# Nanobody replacements against a Bacteroidota inorganic diphosphatase

Target, an inorganic diphosphatase from Bacteroidota: MINPWHDVSIGPNSPEYVTGVIEIPKGSKGKYELDKESGMLLLDRVLFSAVHYPANYGFIPQTFCEDHDPLDILIISQIDIPSMTLVKAKVIGVMRMIDGGEADDKIIAVAADDQSVNYYEDISELPPHLMKETHRFFRGL

Starting nanobody, numbered sequentially: QVQLVESGGGLVQAGGSLRLSCAASGFTVRSYISYWYRQAPGKEREWVAAIWPGGSLIEYADSVKGRFTISRDNAKNTVYLQMNSLKPEDTAVYYCYVLGTGKYWGQGTQVTVSA

Here is the predicted structure of the unmutated complex.
């Protein structure tokens, strides 16, 4: 069985660009997580408030290691990107999180081929409310 | 005031070693992707190494892989580049660059490798 967790190719060779695998589309109330053994998405939970994922969310397969979970990535785009989609993403920063006393940093990127966002070079150029809303979302999750 | 200050550059014979330091102030480097870049005279600035948040994900350009080691000391808020088996081709100004909640470049430190 081809396992997307293990079998997705490494992203671009420029350090500013990565390939992300979307697990959860922007606007989803479902928290989906790739199941390592089956290679399918697992519905972890349905969010129980009016909150929705503020951006497309997934992981960076380039950071996949048999010993560690891959890094989480938020990919900003004008569209809601379906689960299990490979996206070329330009990394524009990191949102720092502490979860249960451990670092839980989120990589922030824009979809490289989406002209509505691909001109952003860092987080400070994003609408300020977007990052505040995103930080609040993950703290309450 | 945000600053990145590189140090540790200098003149060294081929085959030698140098350790570059990039000390950060005004922000915490722990949650930043940290990079080393270099620029030789008349050439484009090129990526050398990167260390991602969490410290365990590390990447190198092919030209330095096996000779250079990037590391980070979060307690000292400092990123390092250990450069071994230096070659004249490694002669360049080396720049620290970090990307996180903001992005910052250092001013650079000169490394000169004599034949």
């Amino acid at each position: 069985m081809i396992n997307p967790w293990h079998d997705v190719s490494i992203g671009p060779n420029s350090p500013e660009y990565v390939t992300g695998v979307i697990e959860i589309p922007k606007g989803s109330k479902g928290k989906y997580e790739l199941d390592k053994e089956s290679g399918m998405l697992l519905l972890d939970r349905v969010l129980f408030s009016a909150v929705h994922y503020p951006a497309n969310y997934g992981f960076i397969p380039q950071t996949f290691c048999e010993d560690h979970d891959p890094l989480d990535i938020l990919i900003i785009s004008q569209i809601d990107i379906p689960s299990m989609t490979l996206v070329k993403a330009k990394v524009i920063g990191v949102m720092r999180m502490i979860d249960g006393g451990e670092a839980d940093d989120k990589i922030i990127a824009v979809a490289a081929d989406d002209q509505s966002v691909n001109y952003y070079e860092d987080i400070s150029e994003l609408p300020p409310h977007l990052m505040k809303e995103t930080h609040r979302f993950f703290r309450g999750l | 005031q945000v600053q990145l200050v590189e140090s540790g550059g200098g003149l060294v014979q081929a085959g030698g070693s140098l350790r570059l330091s990039c000390a950060a102030s005004g922000f915490t480097v722990r949650s930043y992707i940290s990079y080393w870049y270099r620029q030789a005279p008349g050439k484009e600035r090129e990526w050398v190494a990167a260390i991602w948040p969490g410290g365990s994900l590390i990447e190198y350009a092919d030209s330095v892989k096996g000779r250079f080691t990037i590391s980070r000391d979060n307690a000292k808020n400092t990123v390092y580049l250990q450069m071994n088996s230096l070659k004249p081709e490694d002669t360049a100004v080396y720049y620290c660059y970090v990307l996180g909640t903001g992005k910052y470049w250092g001013q650079g430190t000169q490394v000169t490798v004599s034949a």

All structures and effects on binding here are computed predictions, not measurements.

## Phenylalanine in place of Leu99, serine in place of Gly100

True or false: with these replacements, the nanobody is predicted to bind less well than the baseline, its starting sequence?

True, far less well. In the baseline's CDR3, Leu99 rests against target Val91, Ile92 and Gly93, while Gly100 hydrogen-bonds backbone to backbone with target Val94. The variant cannot be placed reliably, and either replacement could be responsible.

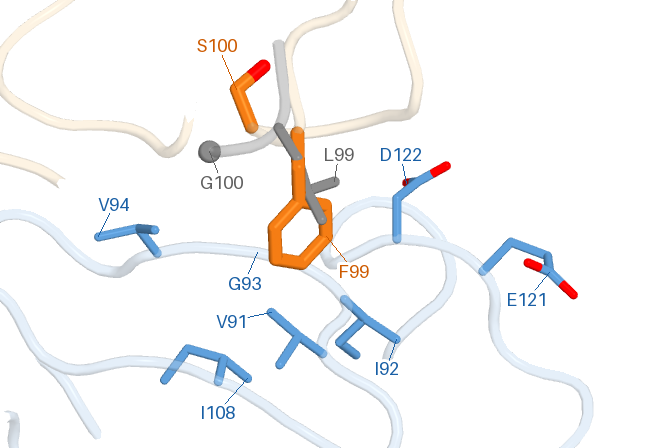
Phe99 and Ser100 overlaid on the baseline pose near target Val91 to Val94, with old side chains gray, new ones orange and target residues blue. Only one of the repeated predictions is pictured each time, with dashes for its possible hydrogen bonds; the text goes by what most predictions agree on, which may be fewer bonds.

## Proline in place of Leu99

Going by predicted binding, keep or toss this proline?

Toss; modelled binding worsens sharply, and no dependable pose emerges. Proline shortens the side chain and constrains the backbone, so it plausibly spoils leucine's fit against target Val91 to Gly93.

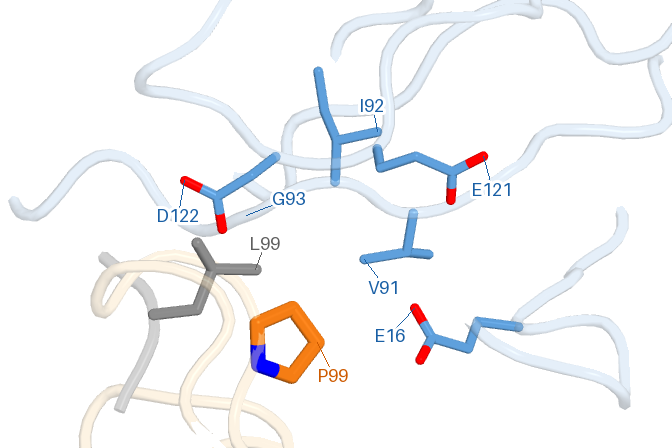
Proline in place of Leu99, near target Val91, Ile92 and Gly93.

## Glycine in place of Ser31, phenylalanine in place of Leu99

What impact does this pair have on binding strength?

Predicted strength drops steeply, with the pose uncertain. Binder Ser31 touches target Arg96 and hydrogen-bonds to target Asp105 through a position where glycine offers no hydroxyl. Phe99 features in both unsuccessful pairs, making it a suspect, though it is never isolated.

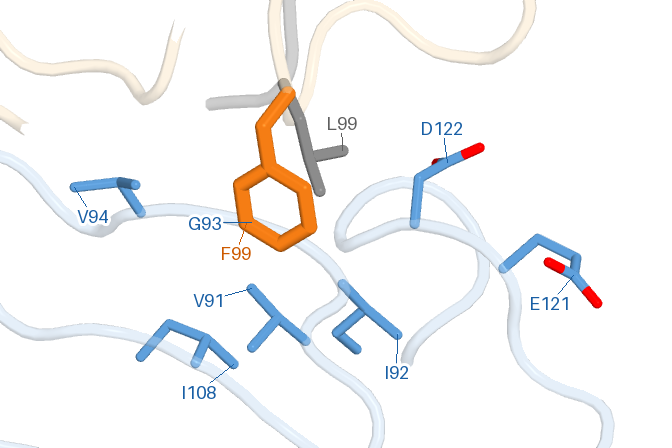
Phe99 overlaid on the baseline pose near target Val91 to Val94.

## Serine in place of Arg30, tyrosine in place of Leu99

True or false: this variant is expected to bind less well than the baseline?

True, by a wide margin, and it finds no convincing placement. Binder Arg30 only grazes target Asp105, so suspicion falls on position 99, where a rigid ring may not fit as leucine does. The starting sequence remains the baseline.

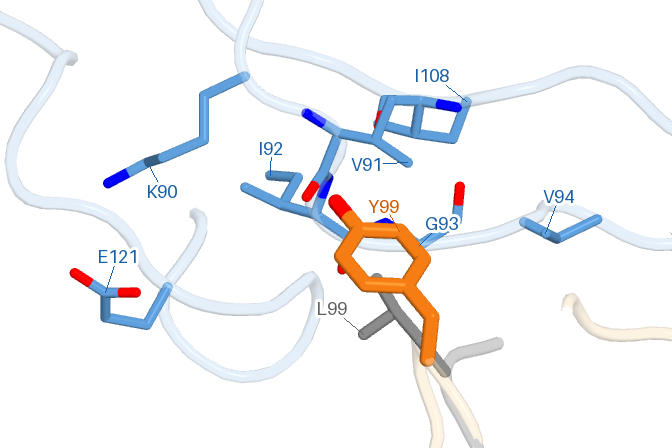
Tyr99 overlaid on the baseline pose near target Lys90 to Val94.

## Serine in place of Arg30, glutamine in place of Thr101

Keep or toss these two, binding-wise?

Either; predicted binding is about the same, so the baseline stays. Binder Thr101 only brushes target Val94 and Ile123, whereas glutamine hydrogen-bonds to the Val94 backbone. Ser30 makes no lasting contact. Binder Tyr32 replaces Pro53 against Val94, and binder Lys103 gains a salt bridge with target Glu121, all without net benefit.

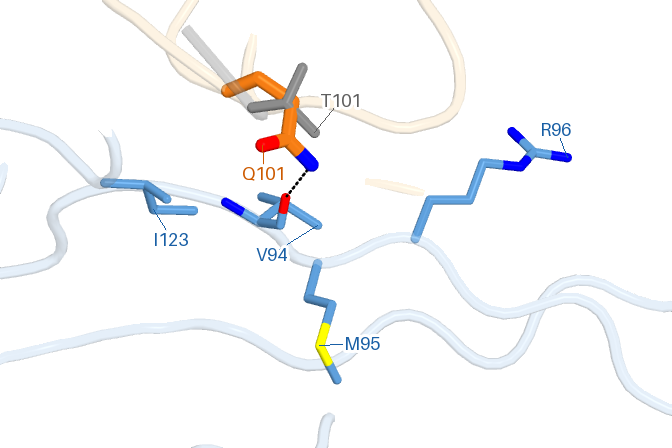
Glutamine in place of Thr101, near target Val94, Arg96 and Ile123.

## Phenylalanine in place of Glu59

How does this CDR2 replacement affect binding strength?

Predicted strength increases, and Phe59 joins the baseline. The glutamate hardly reaches target Gln62, but phenylalanine settles against target Ile10 as the pose shifts. Trading a little-used charge for a hydrophobic contact probably explains the gain.

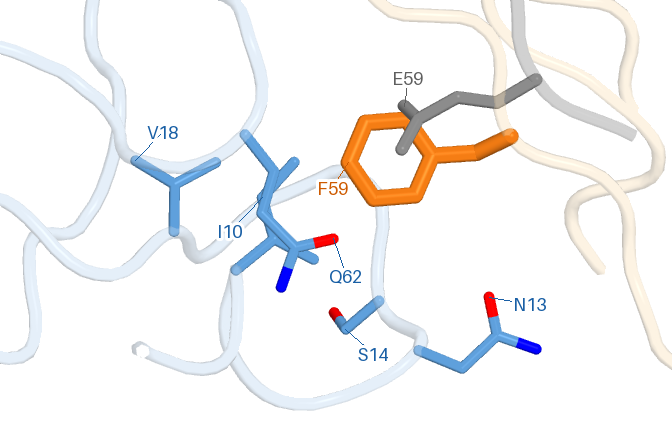
Phenylalanine in place of Glu59, near target Ile10, Ser14 and Gln62.

## Proline in place of Ala50

True or false: this proline is predicted to weaken binding?

False; modelled binding is about as good, and the baseline keeps alanine. Ala50 skims target Pro15, while proline sits more fully against it, and binder Ser56 meets target Thr63. These added contacts apparently count for little.

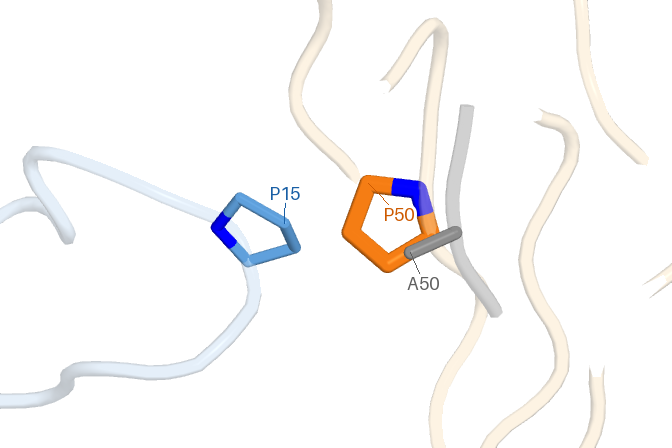
Proline in place of Ala50, beside target Pro15.

## Asparagine in place of Arg30

Does this asparagine merit keeping or tossing?

Either; expected binding hardly changes, and Arg30 stays. Asparagine removes a positive charge near target Arg96 but makes no consistent contact itself. Elsewhere, binder Ser56 reaches target Leu71, and Phe59 reaches target Ser14 and Pro15. The like-charge pairing seems to cost little overall.

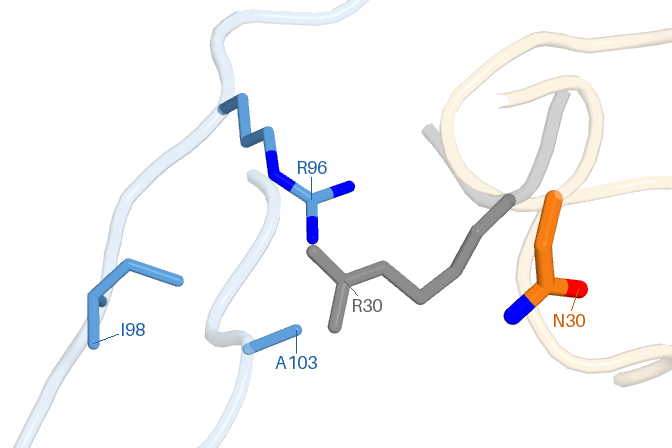
Asparagine in place of Arg30, near target Arg96, Ile98 and Ala103.

## Leucine in place of Gly100

What does this leucine do to binding strength?

Predicted strength falls greatly, so glycine stays. The backbone hydrogen bond to target Val94 disappears, and leucine makes only glancing contact with target Ile92, Gly93 and Ile123. Binder Lys103 also loses its salt bridge with target Asp122. A bulky nonpolar side chain may keep CDR3 from seating closely.

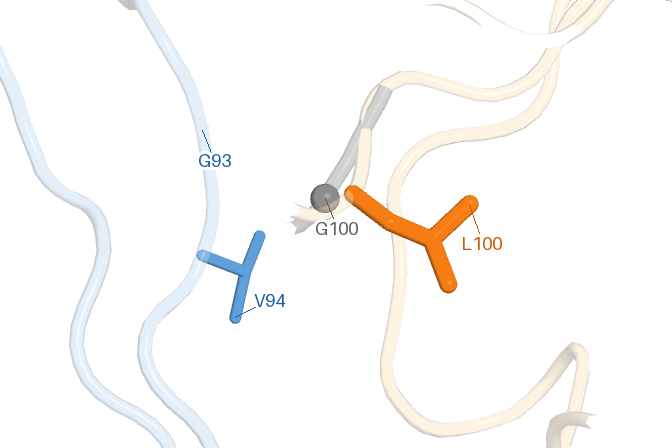
Leucine in place of Gly100, near target Gly93 and Val94.

## Isoleucine in place of Pro53, valine in place of Gly100

True or false: together, these are expected to bind worse than the baseline?

True, much worse, and neither is kept. Binder position 53 trades target Val94 for Leu71. Val100 merely grazes Val94, without glycine's backbone bond, and binder Lys103 switches its salt bridge from target Asp122 to Glu121. The resemblance to Leu100 implicates valine, although isoleucine may contribute.

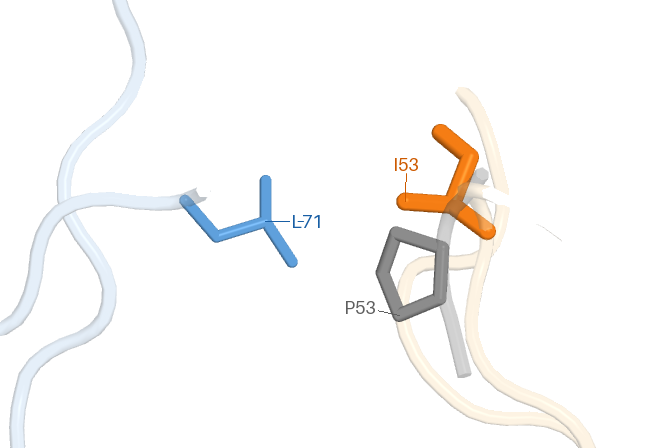
Isoleucine in place of Pro53 near target Leu71, with the old binder overlaid on the new pose.

## Serine in place of Arg30, asparagine in place of Gly100

For binding, is this pair one to keep or toss?

Either; predicted binding is roughly level, so the baseline stands. Ser30 has no stable contact. In a shifted pose, Asn100 nestles against target Gly93 and Ile123 and hydrogen-bonds to the Val94 backbone. Binder Lys103 lets go of target Asp122, which instead bonds with binder Tyr97 and the backbones of Asn100 and Gly102. Position 100 can evidently hold a side chain, perhaps provided that a bond to Val94 survives.

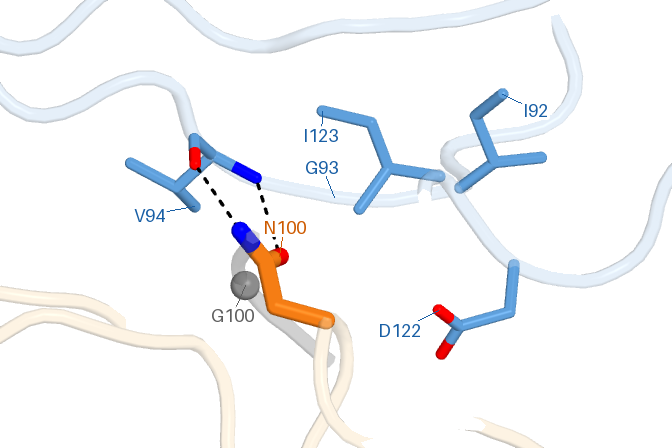
Asparagine in place of Gly100 near target Gly93, Val94, Asp122 and Ile123, with the old binder overlaid on the new pose.

## Lysine in place of Arg30, aspartate in place of Ile33

How does binding strength respond to these CDR1 replacements?

It is predicted to plunge, leaving no trustworthy pose, and both are dropped. Lysine preserves the charge near target Arg96, at a position that tolerates other changes. Aspartate is the likelier cause, since it puts a charge where Ile33 lies against hydrophobic target Val94.

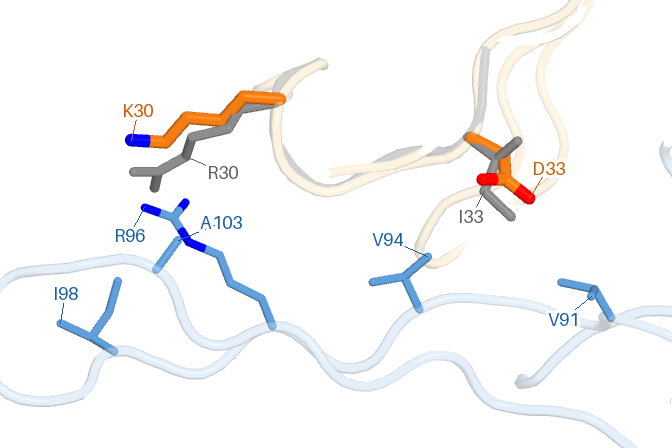
Asp33 and Lys30 overlaid on the baseline pose near target Val91, Val94 and Arg96.

## Phenylalanine in place of Trp52, alanine in place of Ser56

True or false: this CDR2 pair is predicted to bind less well than the baseline?

False; modelled binding is far better, and both enter the baseline. Binder Trp52 contacts target Val18, Leu71 and Ile107; phenylalanine keeps the latter two and exchanges Val18 for Val91. Ala56 leans on target Thr63, where serine had no steady partner, and binder Phe59 adds target Ser14 and Pro15. The smaller ring and the methyl group may fit this largely nonpolar surface more snugly, but their effects cannot be separated.

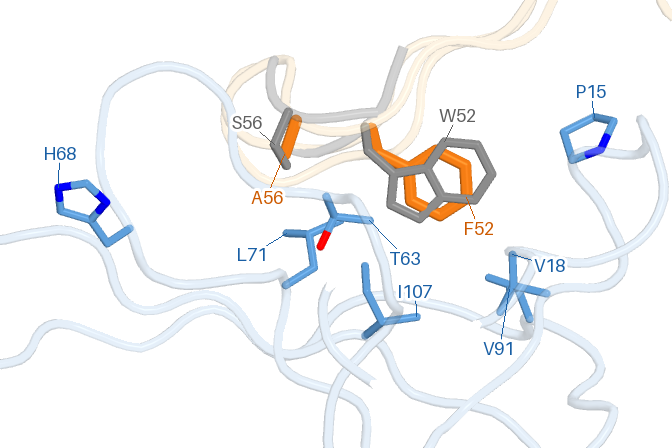
Phenylalanine in place of Trp52 and alanine in place of Ser56, near target Val18, Thr63, Leu71, Val91 and Ile107.

## Asparagine in place of Ser31

Judged on binding, keep or toss this replacement?

Toss; predicted binding worsens. Like serine, asparagine touches target Arg96 and hydrogen-bonds to target Asp105, and it also presses against Asp105. The contacts do not explain the decline.

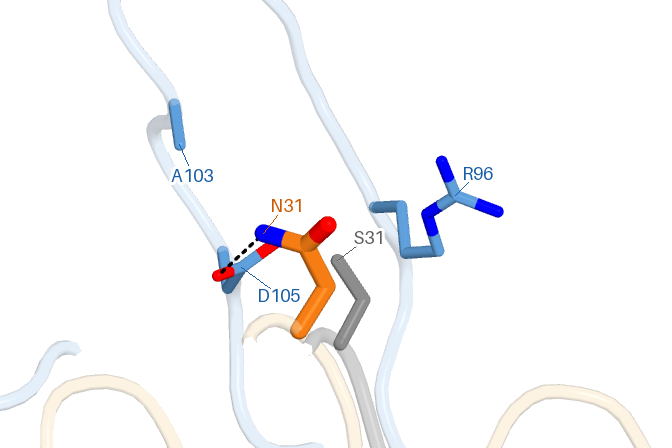
Asparagine in place of Ser31, near target Arg96, Ala103 and Asp105.

## Methionine in place of both Pro53 and Phe59

What is the impact of these methionines on binding strength?

Predicted strength is essentially unaffected, and neither is adopted. Met53 keeps proline's contacts with target Val94 and Ile107. Met59 retains target Ser14 and gains Asn13 but gives up Ile10 and Pro15. Binder Leu57 picks up Ile10, while binder Phe52 loses target Val91, so gains and losses may cancel.

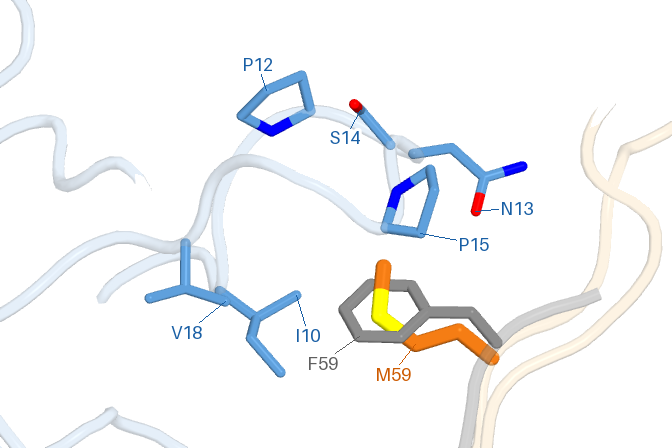
Methionine in place of Phe59, near target Ile10, Asn13, Ser14 and Pro15.

## What this target wants from a binder

The best design carries Phe52, Ala56 and Phe59, and is predicted to bind far better than the start, with a confidently modelled interface.

Its sequence: QVQLVESGGGLVQAGGSLRLSCAASGFTVRSYISYWYRQAPGKEREWVAAIFPGGALIFYADSVKGRFTISRDNAKNTVYLQMNSLKPEDTAVYYCYVLGTGKYWGQGTQVTVSA

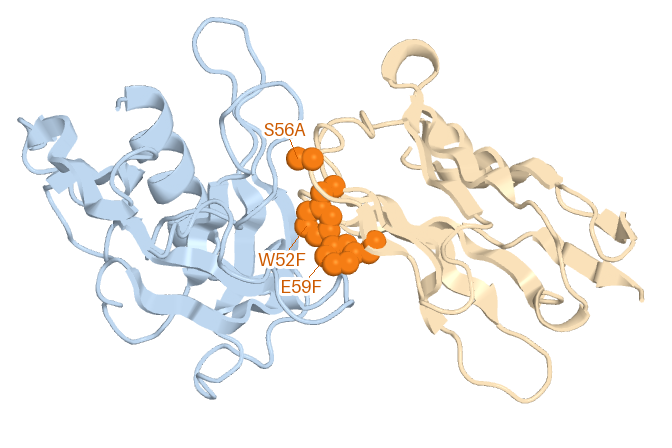
The final complex, with the target pale blue, the binder pale orange and side chains that differ from the start as orange spheres.

The predictions favor a hydrophobic CDR2: Phe52 against target Leu71, Val91 and Ile107, together with small Ala56 against Thr63, and Phe59 over target Ile10, Ser14 and Pro15. Methionines at binder positions 53 and 59 are tolerated as a pair.

In CDR3, they favor Leu99 against target Ile92 and Gly93, and a hydrogen bond from position 100 to the Val94 backbone, supplied by glycine or, in a shifted pose, asparagine. The best design also pairs binder Lys103 with target Asp122. In CDR1, they favor nonpolar Ile33 against target Val94 and small, polar Ser31 beside target Asp105, while position 30 is permissive.

They disfavor proline at binder position 99, leucine at 100 and asparagine at 31. Aromatic rings at 99, valine at 100 and aspartate at 33 also look worth avoiding, though each appears only alongside another replacement.